# Fitting a nanobody to a DUF4440 protein

A surface that mixes nonpolar side chains with both acids and bases poses a chemical problem: a binder must cover the greasy parts without leaving charges cut off from water and unpaired. Here that surface belonged to a DUF4440 domain-containing protein from Actinomycetes, and the binder was a 123-residue nanobody. All structures and outcomes came from computation, not experiment.

Target: MSEAENEIVEQHRLIEALLRGEATEESLAAFAGVLTPRFEIWMPDGEVGRRADVVDGIARSAGSDPGLRITIDAVRVVAADIATVVATYDEHHARPDGATSRRSTAVFVRDPDARHGLLWEHLHETWRPDPA

Starting nanobody: EVQLVESGGGLVQPGGSLRLSCAASGFFRPFYNMGWFRQAPGQEREFVALIRSETGKTDYSDSARGRFTISRDNAKNTVYLQMNSLKPEDTGVYFCAAVFKGSTDYLAGVAYWGQGTQVTVSS

Computed backbone of the complex, before any changes:
């Protein structure tokens, strides 16, 4: 699997575990440690989250969503050079009360010390139309 | 800092209407659904209405269904509760709340509370 696919899958595995209450003490640090200081996420409804918003939000929400499952597919590297990787992917959330899907563009900066060599610089999410 | 600021409460006659507003700020909204709860004197707080942040789907208590409507304006970070056909038993303090998205017991899942606004229904 590509470095980008490995990083996207691992980060969402950590998110899922944290929200489900199945994470270890180290899981939040692992989640936060791959976000650059400048990280922003643009949510499908237009809200912008900065690094601190996202890390604090995950920490406060830990264990609050035990029915959540996240699956990642359709990972594709659309541009890459020595410093930067841009990838797109689909993200599916399933809960007992329904499912949602997003299509996302992630911008990574390369860092050889990062767990998969990539740090998250930016994430832009849009709602995916009803998949079924 | 987290702020949930309710407004729009007041005194109204039975059968009347009120519209409550809740201005929300200081937290990353995608982790939460927004809701309204109420507390009559001497009673526990009880669920009234919820709106889901991702889908806009709503849920209501039995006493609110058909009479109250929760809605939102994302551009203003504001949640509303339109209350029609008010009854004396609707009297109480109404609280805006941010509720963790995975909660099945909404009251137990409240992460943040507003200060509350008084609604009094009497002739």
């Amino acid at each position: 699997m590509s470095e980008a696919e490995n990083e996207i899958v691992e980060q969402h595995r950590l998110i899922e575990a944290l929200l489900r209450g199945e994470a270890t003490e180290e899981s939040l640090a692992a989640f936060a440690g791959v976000l650059t200081p400048r990280f922003e996420i643009w949510m499908p409804d237009g809200e912008v989250g900065r690094r601190a918003d996202v890390v604090d939000g995950i920490a406060r929400s830990a264990g609050s969503d035990p029915g959540l499952r996240i699956t990642i597919d359709a990972v594709r590297v659309v541009a890459a050079d020595i410093a930067t990787v841009v990838a797109t992917y689909d993200e599916h959330h399933a809960r007992p009360d329904g499912a949602t899907s997003r299509r996302s563009t992630a911008v990574f900066v390369r860092d050889p010390d990062a767990r998969h060599g990539l740090l998250w610089e930016h994430l832009h999410e849009t709602w995916r139309p009803d998949p079924a | 800092e987290v702020q949930l600021v309710e407004s729009g409460g007041g005194l109204v006659q039975p059968g009347g209407s009120l519209r409550l507003s809740c201005a929300a700020s200081g937290f990353f909204r995608p982790f939460y659904n927004m809701g309204w709860f109420r507390q009559a004197p001497g009673q526990e707080r009880e669920f009234v209405a919820l709106i889901r942040s991702e889908t806009g789907k709503t849920d209501y208590s039995d006493s609110a269904r058909g009479r109250f409507t929760i809605s939102r304006d994302n551009a203003k970070n504001t949640v509303y509760l339109q209350m029609n056909s008010l009854k004396p038993e609707d009297t109480g303090v109404y609280f805006c709340a941010a509720v963790f998205k995975g909660s099945t017991d909404y009251l137990a899942g409240v992460a943040y509370w507003g200060q509350g606004t008084q609604v009094t229904v009497s002739s």

Numbering ran sequentially along each chain, without an antibody scheme. At the start, the binder's CDR1 loop lay across target M43, E47 and the helix bearing V54 and I58. CDR2 faced target R95, D97 and R102, while CDR3 met target R60, S61 and S64.

## F31T + Y32D

With F31T + Y32D, predicted binding went down sharply. In CDR1, F31 had rested on target G57 and I58, while Y32 only grazed target R60 and S61. The variant could not be placed reliably on the target. Loss of the F31 ring was a plausible cause, but the swaps were not separated.

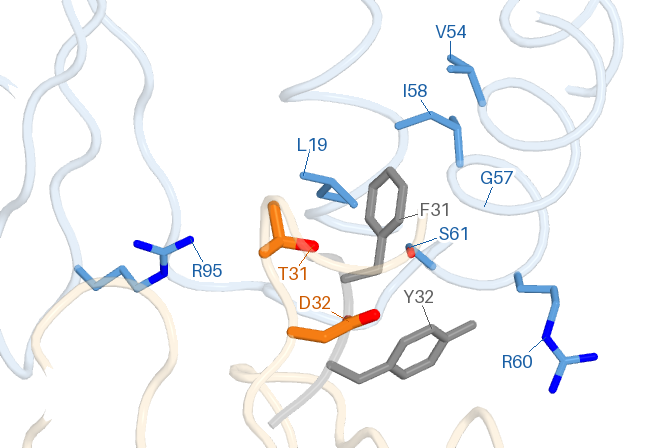
F31T + Y32D, with old side chains gray, new ones orange, and target residues, including G57, I58, R60 and S61, blue. In every panel, a dashed line is a polar contact in that particular model; only those that persist from model to model count as bonds in the text.

## F100K

With F100K, modelled binding weakened relative to the start. In CDR3, F100 had covered target R60, S61 and S64, whereas lysine kept only S64, perhaps because its charge suited R60 poorly. Binder R29 also lost its backbone hydrogen bond to target E47.

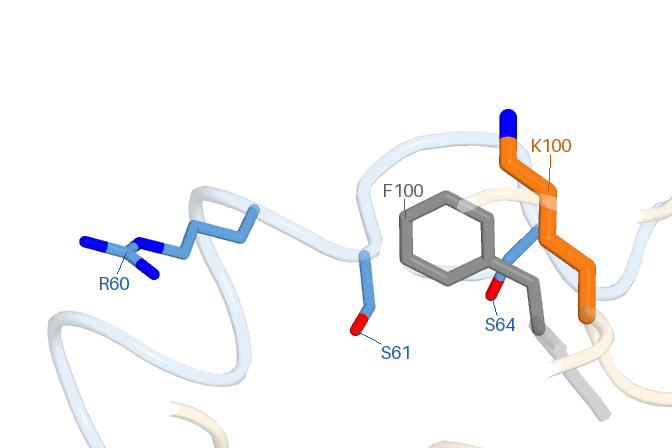
F100K beside target R60, S61 and S64.

## K101Q

The model said K101Q strengthened the interface. In CDR3, K101 had held a positive charge near target R95 and R102. Neutral glutamine hydrogen-bonded to R95, probably turning a repulsion into an attraction. This variant became the best design so far.

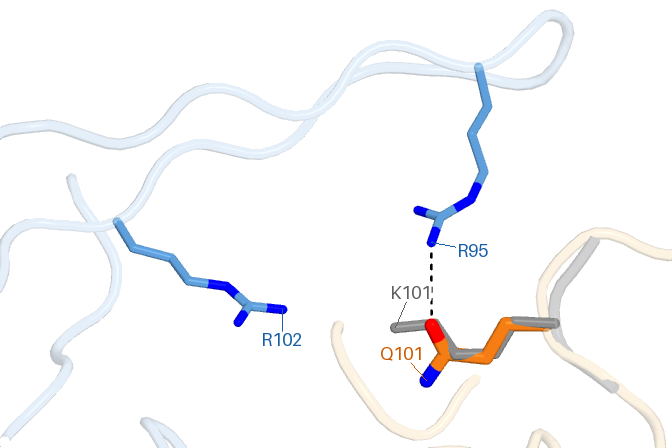
K101Q near target R95 and R102.

## R29K

The predicted effect of R29K was about neutral. Lysine preserved the salt bridge from CDR1 to target E47, though not arginine's additional packing, suggesting that charge mattered more than shape. Arginine stayed.

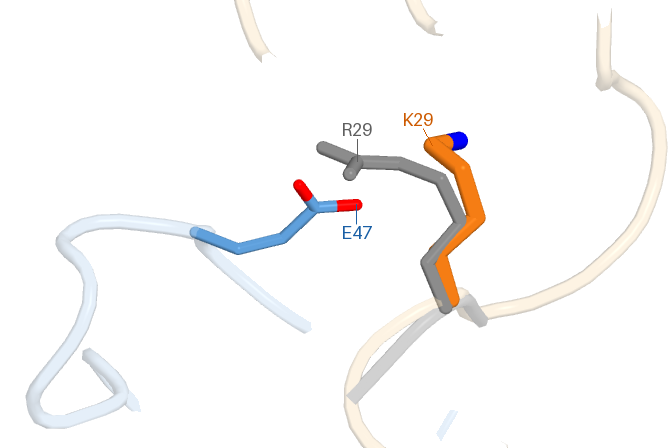
R29K opposite target E47.

## F100K with Q101 present

Carrying F100K, the binder was predicted to bind far worse than the best design so far. Lysine again touched target S64 but gave up R60 and S61. Removing the neighbouring charge at binder position 101 had not made this swap tolerable.

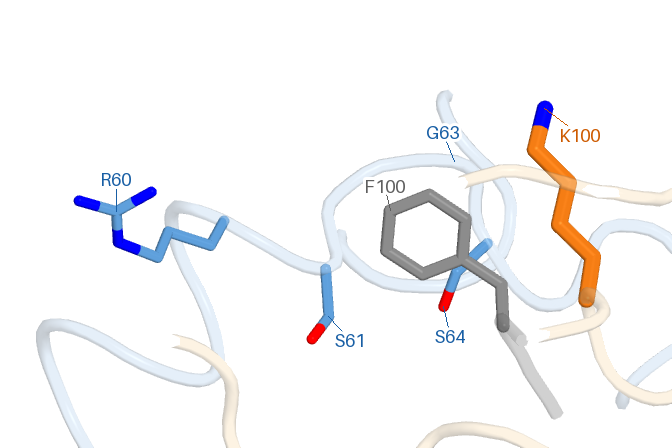
F100K with target R60, S61, G63 and S64.

## F28T

What F28T produced was much weaker predicted binding, with no dependable bound arrangement. This CDR1 ring had spread over target M43, E47, V48, G49 and D53. Small, polar threonine presumably could not cover so broad a patch.

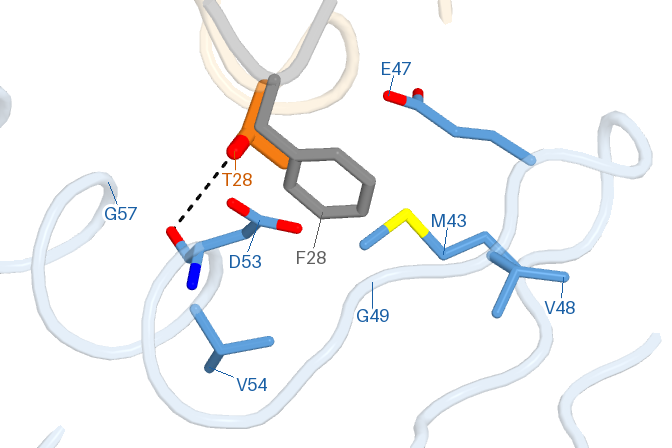
F28T by target residues including M43, E47, V48, G49 and D53.

## F31Q + E54W

With F31Q + E54W, computed binding dropped steeply, and the binder's placement became uncertain. Binder F31 had lain against target V54, G57 and I58. E54, in CDR2, had formed salt bridges with target R95 and R102 and leaned on W127. One swap made a nonpolar contact polar and the other removed a paired charge, so either could have been responsible.

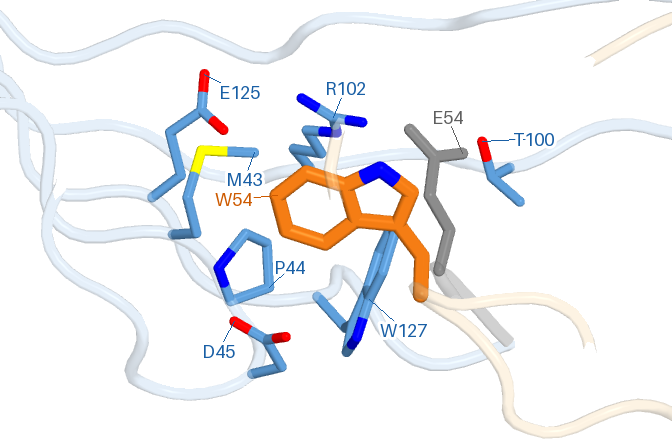
E54W, laid onto the earlier design's pose, near target residues including T100, R102 and W127.

## R29N + T55I

With R29N + T55I, predicted binding weakened greatly, and no convincing complex emerged. Asparagine could not replace the salt bridge from binder R29 to target E47, while T55 in CDR2 had merely brushed target T100. The tolerance of R29K pointed toward lost charge, although T55I could not be ruled out.

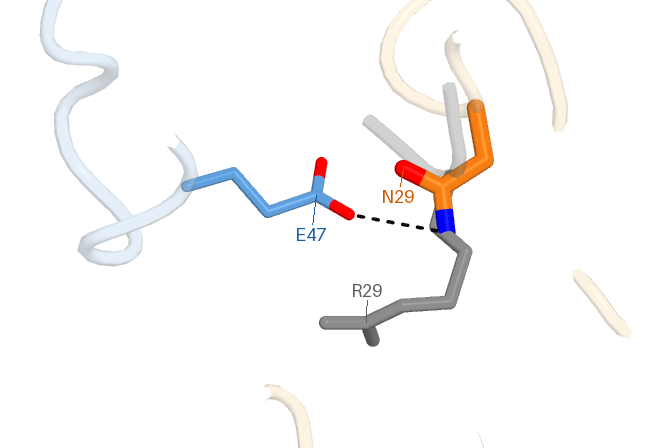
R29N beside target E47.

## E54R + F100Y

The model said E54R + F100Y severely weakened the interface, leaving its geometry unresolved. Arginine reversed the charge facing target R95 and R102, a likely source of repulsion. Tyrosine added a hydroxyl to the ring that had met target R60, S61 and S64, and its share of the loss was unknown.

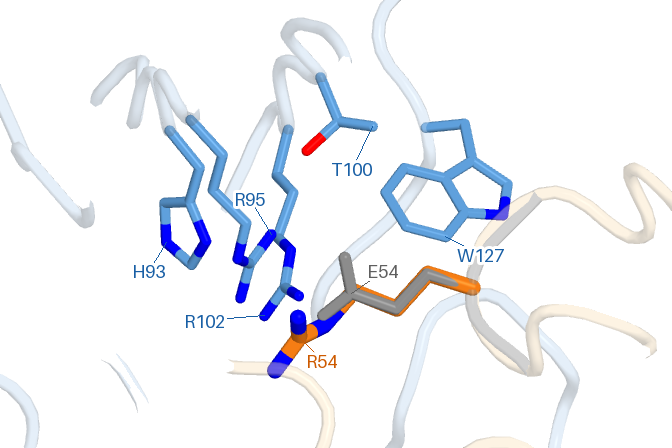
E54R, laid onto the earlier design's pose, with target H93, R95, T100, R102 and W127.

## P30V + S53R

The computed effect of P30V + S53R was favorable. In CDR1, valine kept proline's contacts with target M43 and E47. In CDR2, S53 had lacked a steady partner, whereas arginine formed a salt bridge with target D45.

CDR1 also rearranged: binder F27 gained target I41, M43 and E47, while binder F28 left target M43, E47 and G49. Removing proline may have freed the backbone, but neither swap was tested alone. Both were carried forward with K101Q.

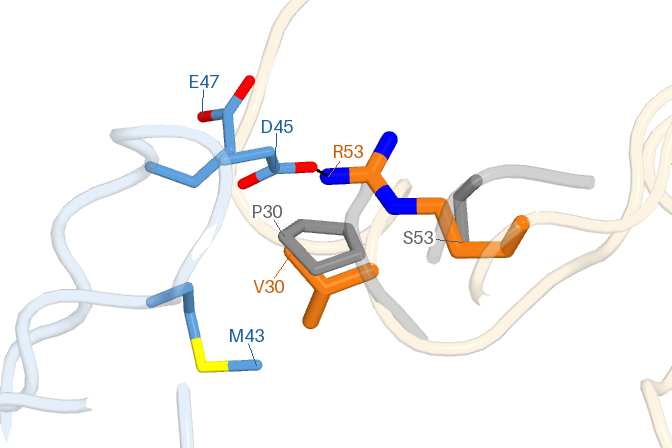
P30V + S53R with target M43, D45 and E47.

## F27K

Carrying F27K, the binder was expected to bind far worse than the best design so far, and it found no reliable placement. F27 had come to span target I41, M43, E47, V48, G49, D53 and V54. Despite the nearby acids, a flexible charged chain apparently could not replace that packing.

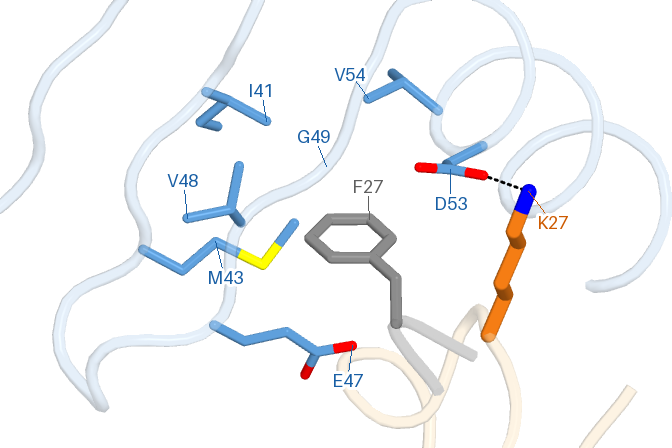
F27K over target residues including I41, M43, E47 and V54.

## K57G

What K57G produced was essentially unaltered predicted binding. This CDR2 lysine had only skimmed target D97 and G98, and glycine made no lasting contact, so there was probably little to lose. The swap was not kept.

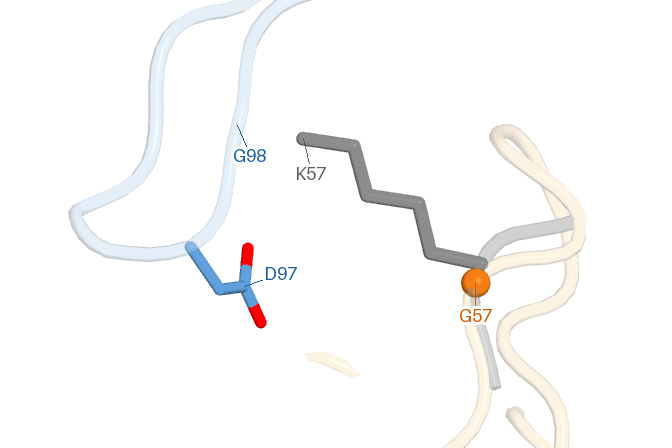
K57G near target D97 and G98.

## F100I

With F100I, predicted binding stayed about level. The ring by now touched only target S61 and S64, and isoleucine met S64 and P66. Binder F31 gained target L19 and S61, and binder Y32 gained a hydrogen bond to the target R60 backbone. These gains perhaps offset binder Y112 losing its bond to R60 and binder R52 its packing on target D97. Phenylalanine stayed.

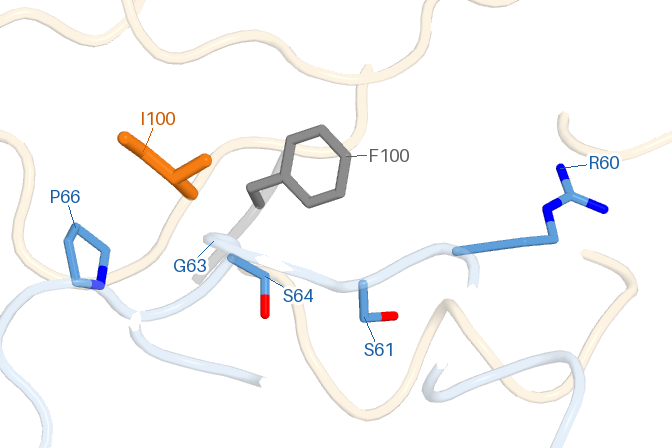
F100I by target residues including S61, S64 and P66.

## F31I

With F31I, modelled binding weakened drastically, leaving no trustworthy complex. Binder F31 had covered target G57 and I58. Glycine leaves a flat spot on a helix, which probably suited a ring better than branched isoleucine. Being hydrophobic was not enough.

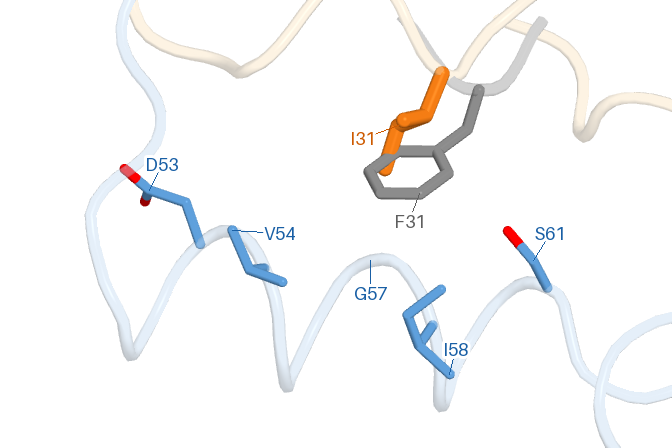
F31I against target D53, V54, G57, I58 and S61.

## G102N

The model said G102N greatly weakened the interface. This CDR3 glycine had lightly touched target S64 and D65, and asparagine made similarly faint contact with D65, P66 and G67. Binder F31 and Y32 gained contacts, but binder Q101 lost its packing on target R95, and binder Y112 its hydrogen bond to target R60. These exchanges did not explain so large a loss; the loop may have needed glycine's flexibility.

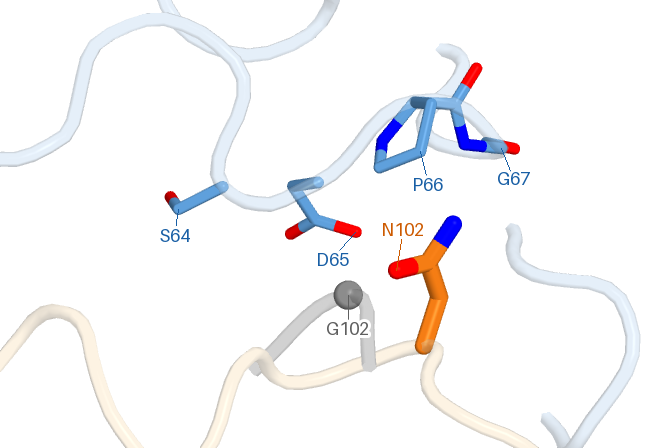
G102N alongside target S64, D65, P66 and G67.

## F100K with V30, R53 and Q101 present

The predicted effect of F100K was favorable, and the swap was kept. Lysine traded target S61 for P66 while holding S64. Binder V2 gained target R60, and binder F31 gained target L19 and S61, although binder F27 and R52 lost some packing.

When this swap had hurt, it had cost a contact with target R60. In this background the ring no longer made that contact, which may have lowered the price of replacing it. A swap's value depended on the rest of the design.

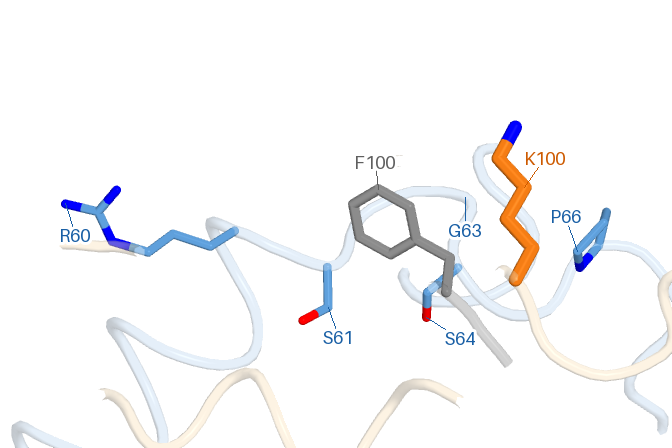
F100K among target R60, S61, G63, S64 and P66.

## F28L

Carrying F28L, the binder was predicted to bind far worse than the best design so far. F28 had only grazed target G57, R60 and S61, but leucine settled on target E47, G49, D53 and V54 as the binder shifted. Despite new backbone hydrogen bonds to E47, binder F27 lost target M43 and G49, and binder V2 lost target R60. The F28 ring may have helped organize CDR1.

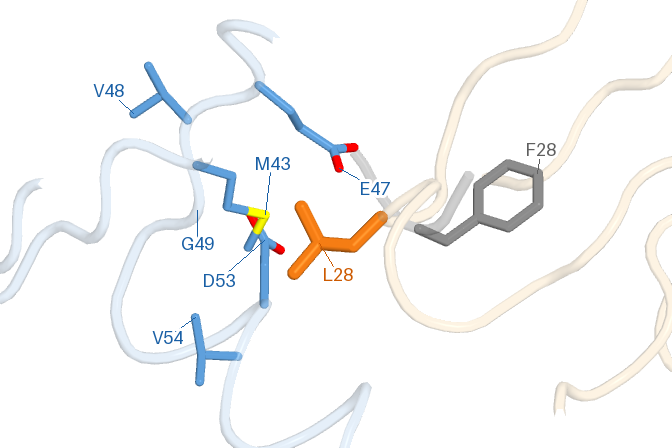
F28L, with the old binder laid onto the new pose, near target residues including E47, G49, D53 and V54.

## E54Y

What E54Y produced was far weaker computed binding, without a credible bound structure. Binder E54 had paired with target R95 and R102, hydrogen-bonded to H93 and T100, and rested on W127. Bulky, neutral tyrosine presumably could not sustain that network.

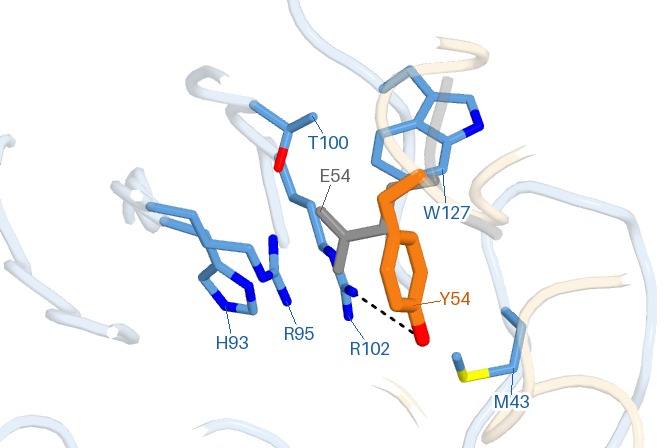
E54Y amid target residues including H93, R95, T100, R102 and W127.

## What this target wanted

The best design overall carried P30V + S53R + F100K + K101Q. It was predicted to bind far better than the start, with a confidently modelled interface.

Final nanobody: EVQLVESGGGLVQPGGSLRLSCAASGFFRVFYNMGWFRQAPGQEREFVALIRRETGKTDYSDSARGRFTISRDNAKNTVYLQMNSLKPEDTGVYFCAAVKQGSTDYLAGVAYWGQGTQVTVSS

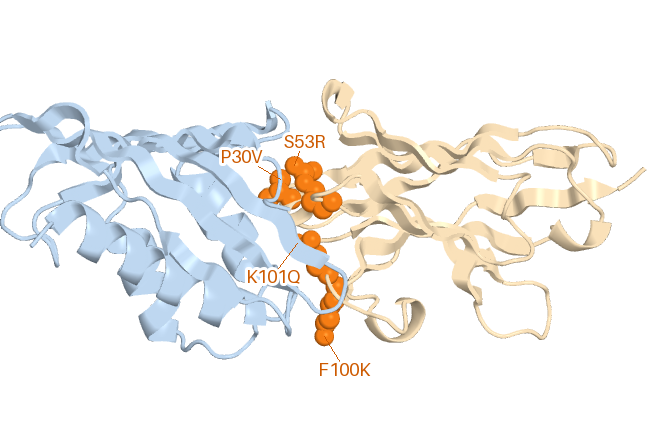
The final complex, with the target pale blue, the binder pale orange, and side chains differing from the start as orange spheres.

The predictions favored phenylalanines in CDR1: F27 over target M43 and V54, F31 against target G57 and I58, and F28 even when its contacts were slight. They favored complementary charges, with binder E54 facing target R95 and R102, and arginine or lysine at binder position 29 facing target E47. Binder R53, reaching target D45, was favored together with V30. In CDR3 they preferred neutral glutamine at 101 and glycine at 102, with lysine at 100 only once V30 and R53 were present.

They argued against replacing those CDR1 rings with smaller or polar side chains, removing the acid at binder position 54, or aiming positive charge at target R95 and R102.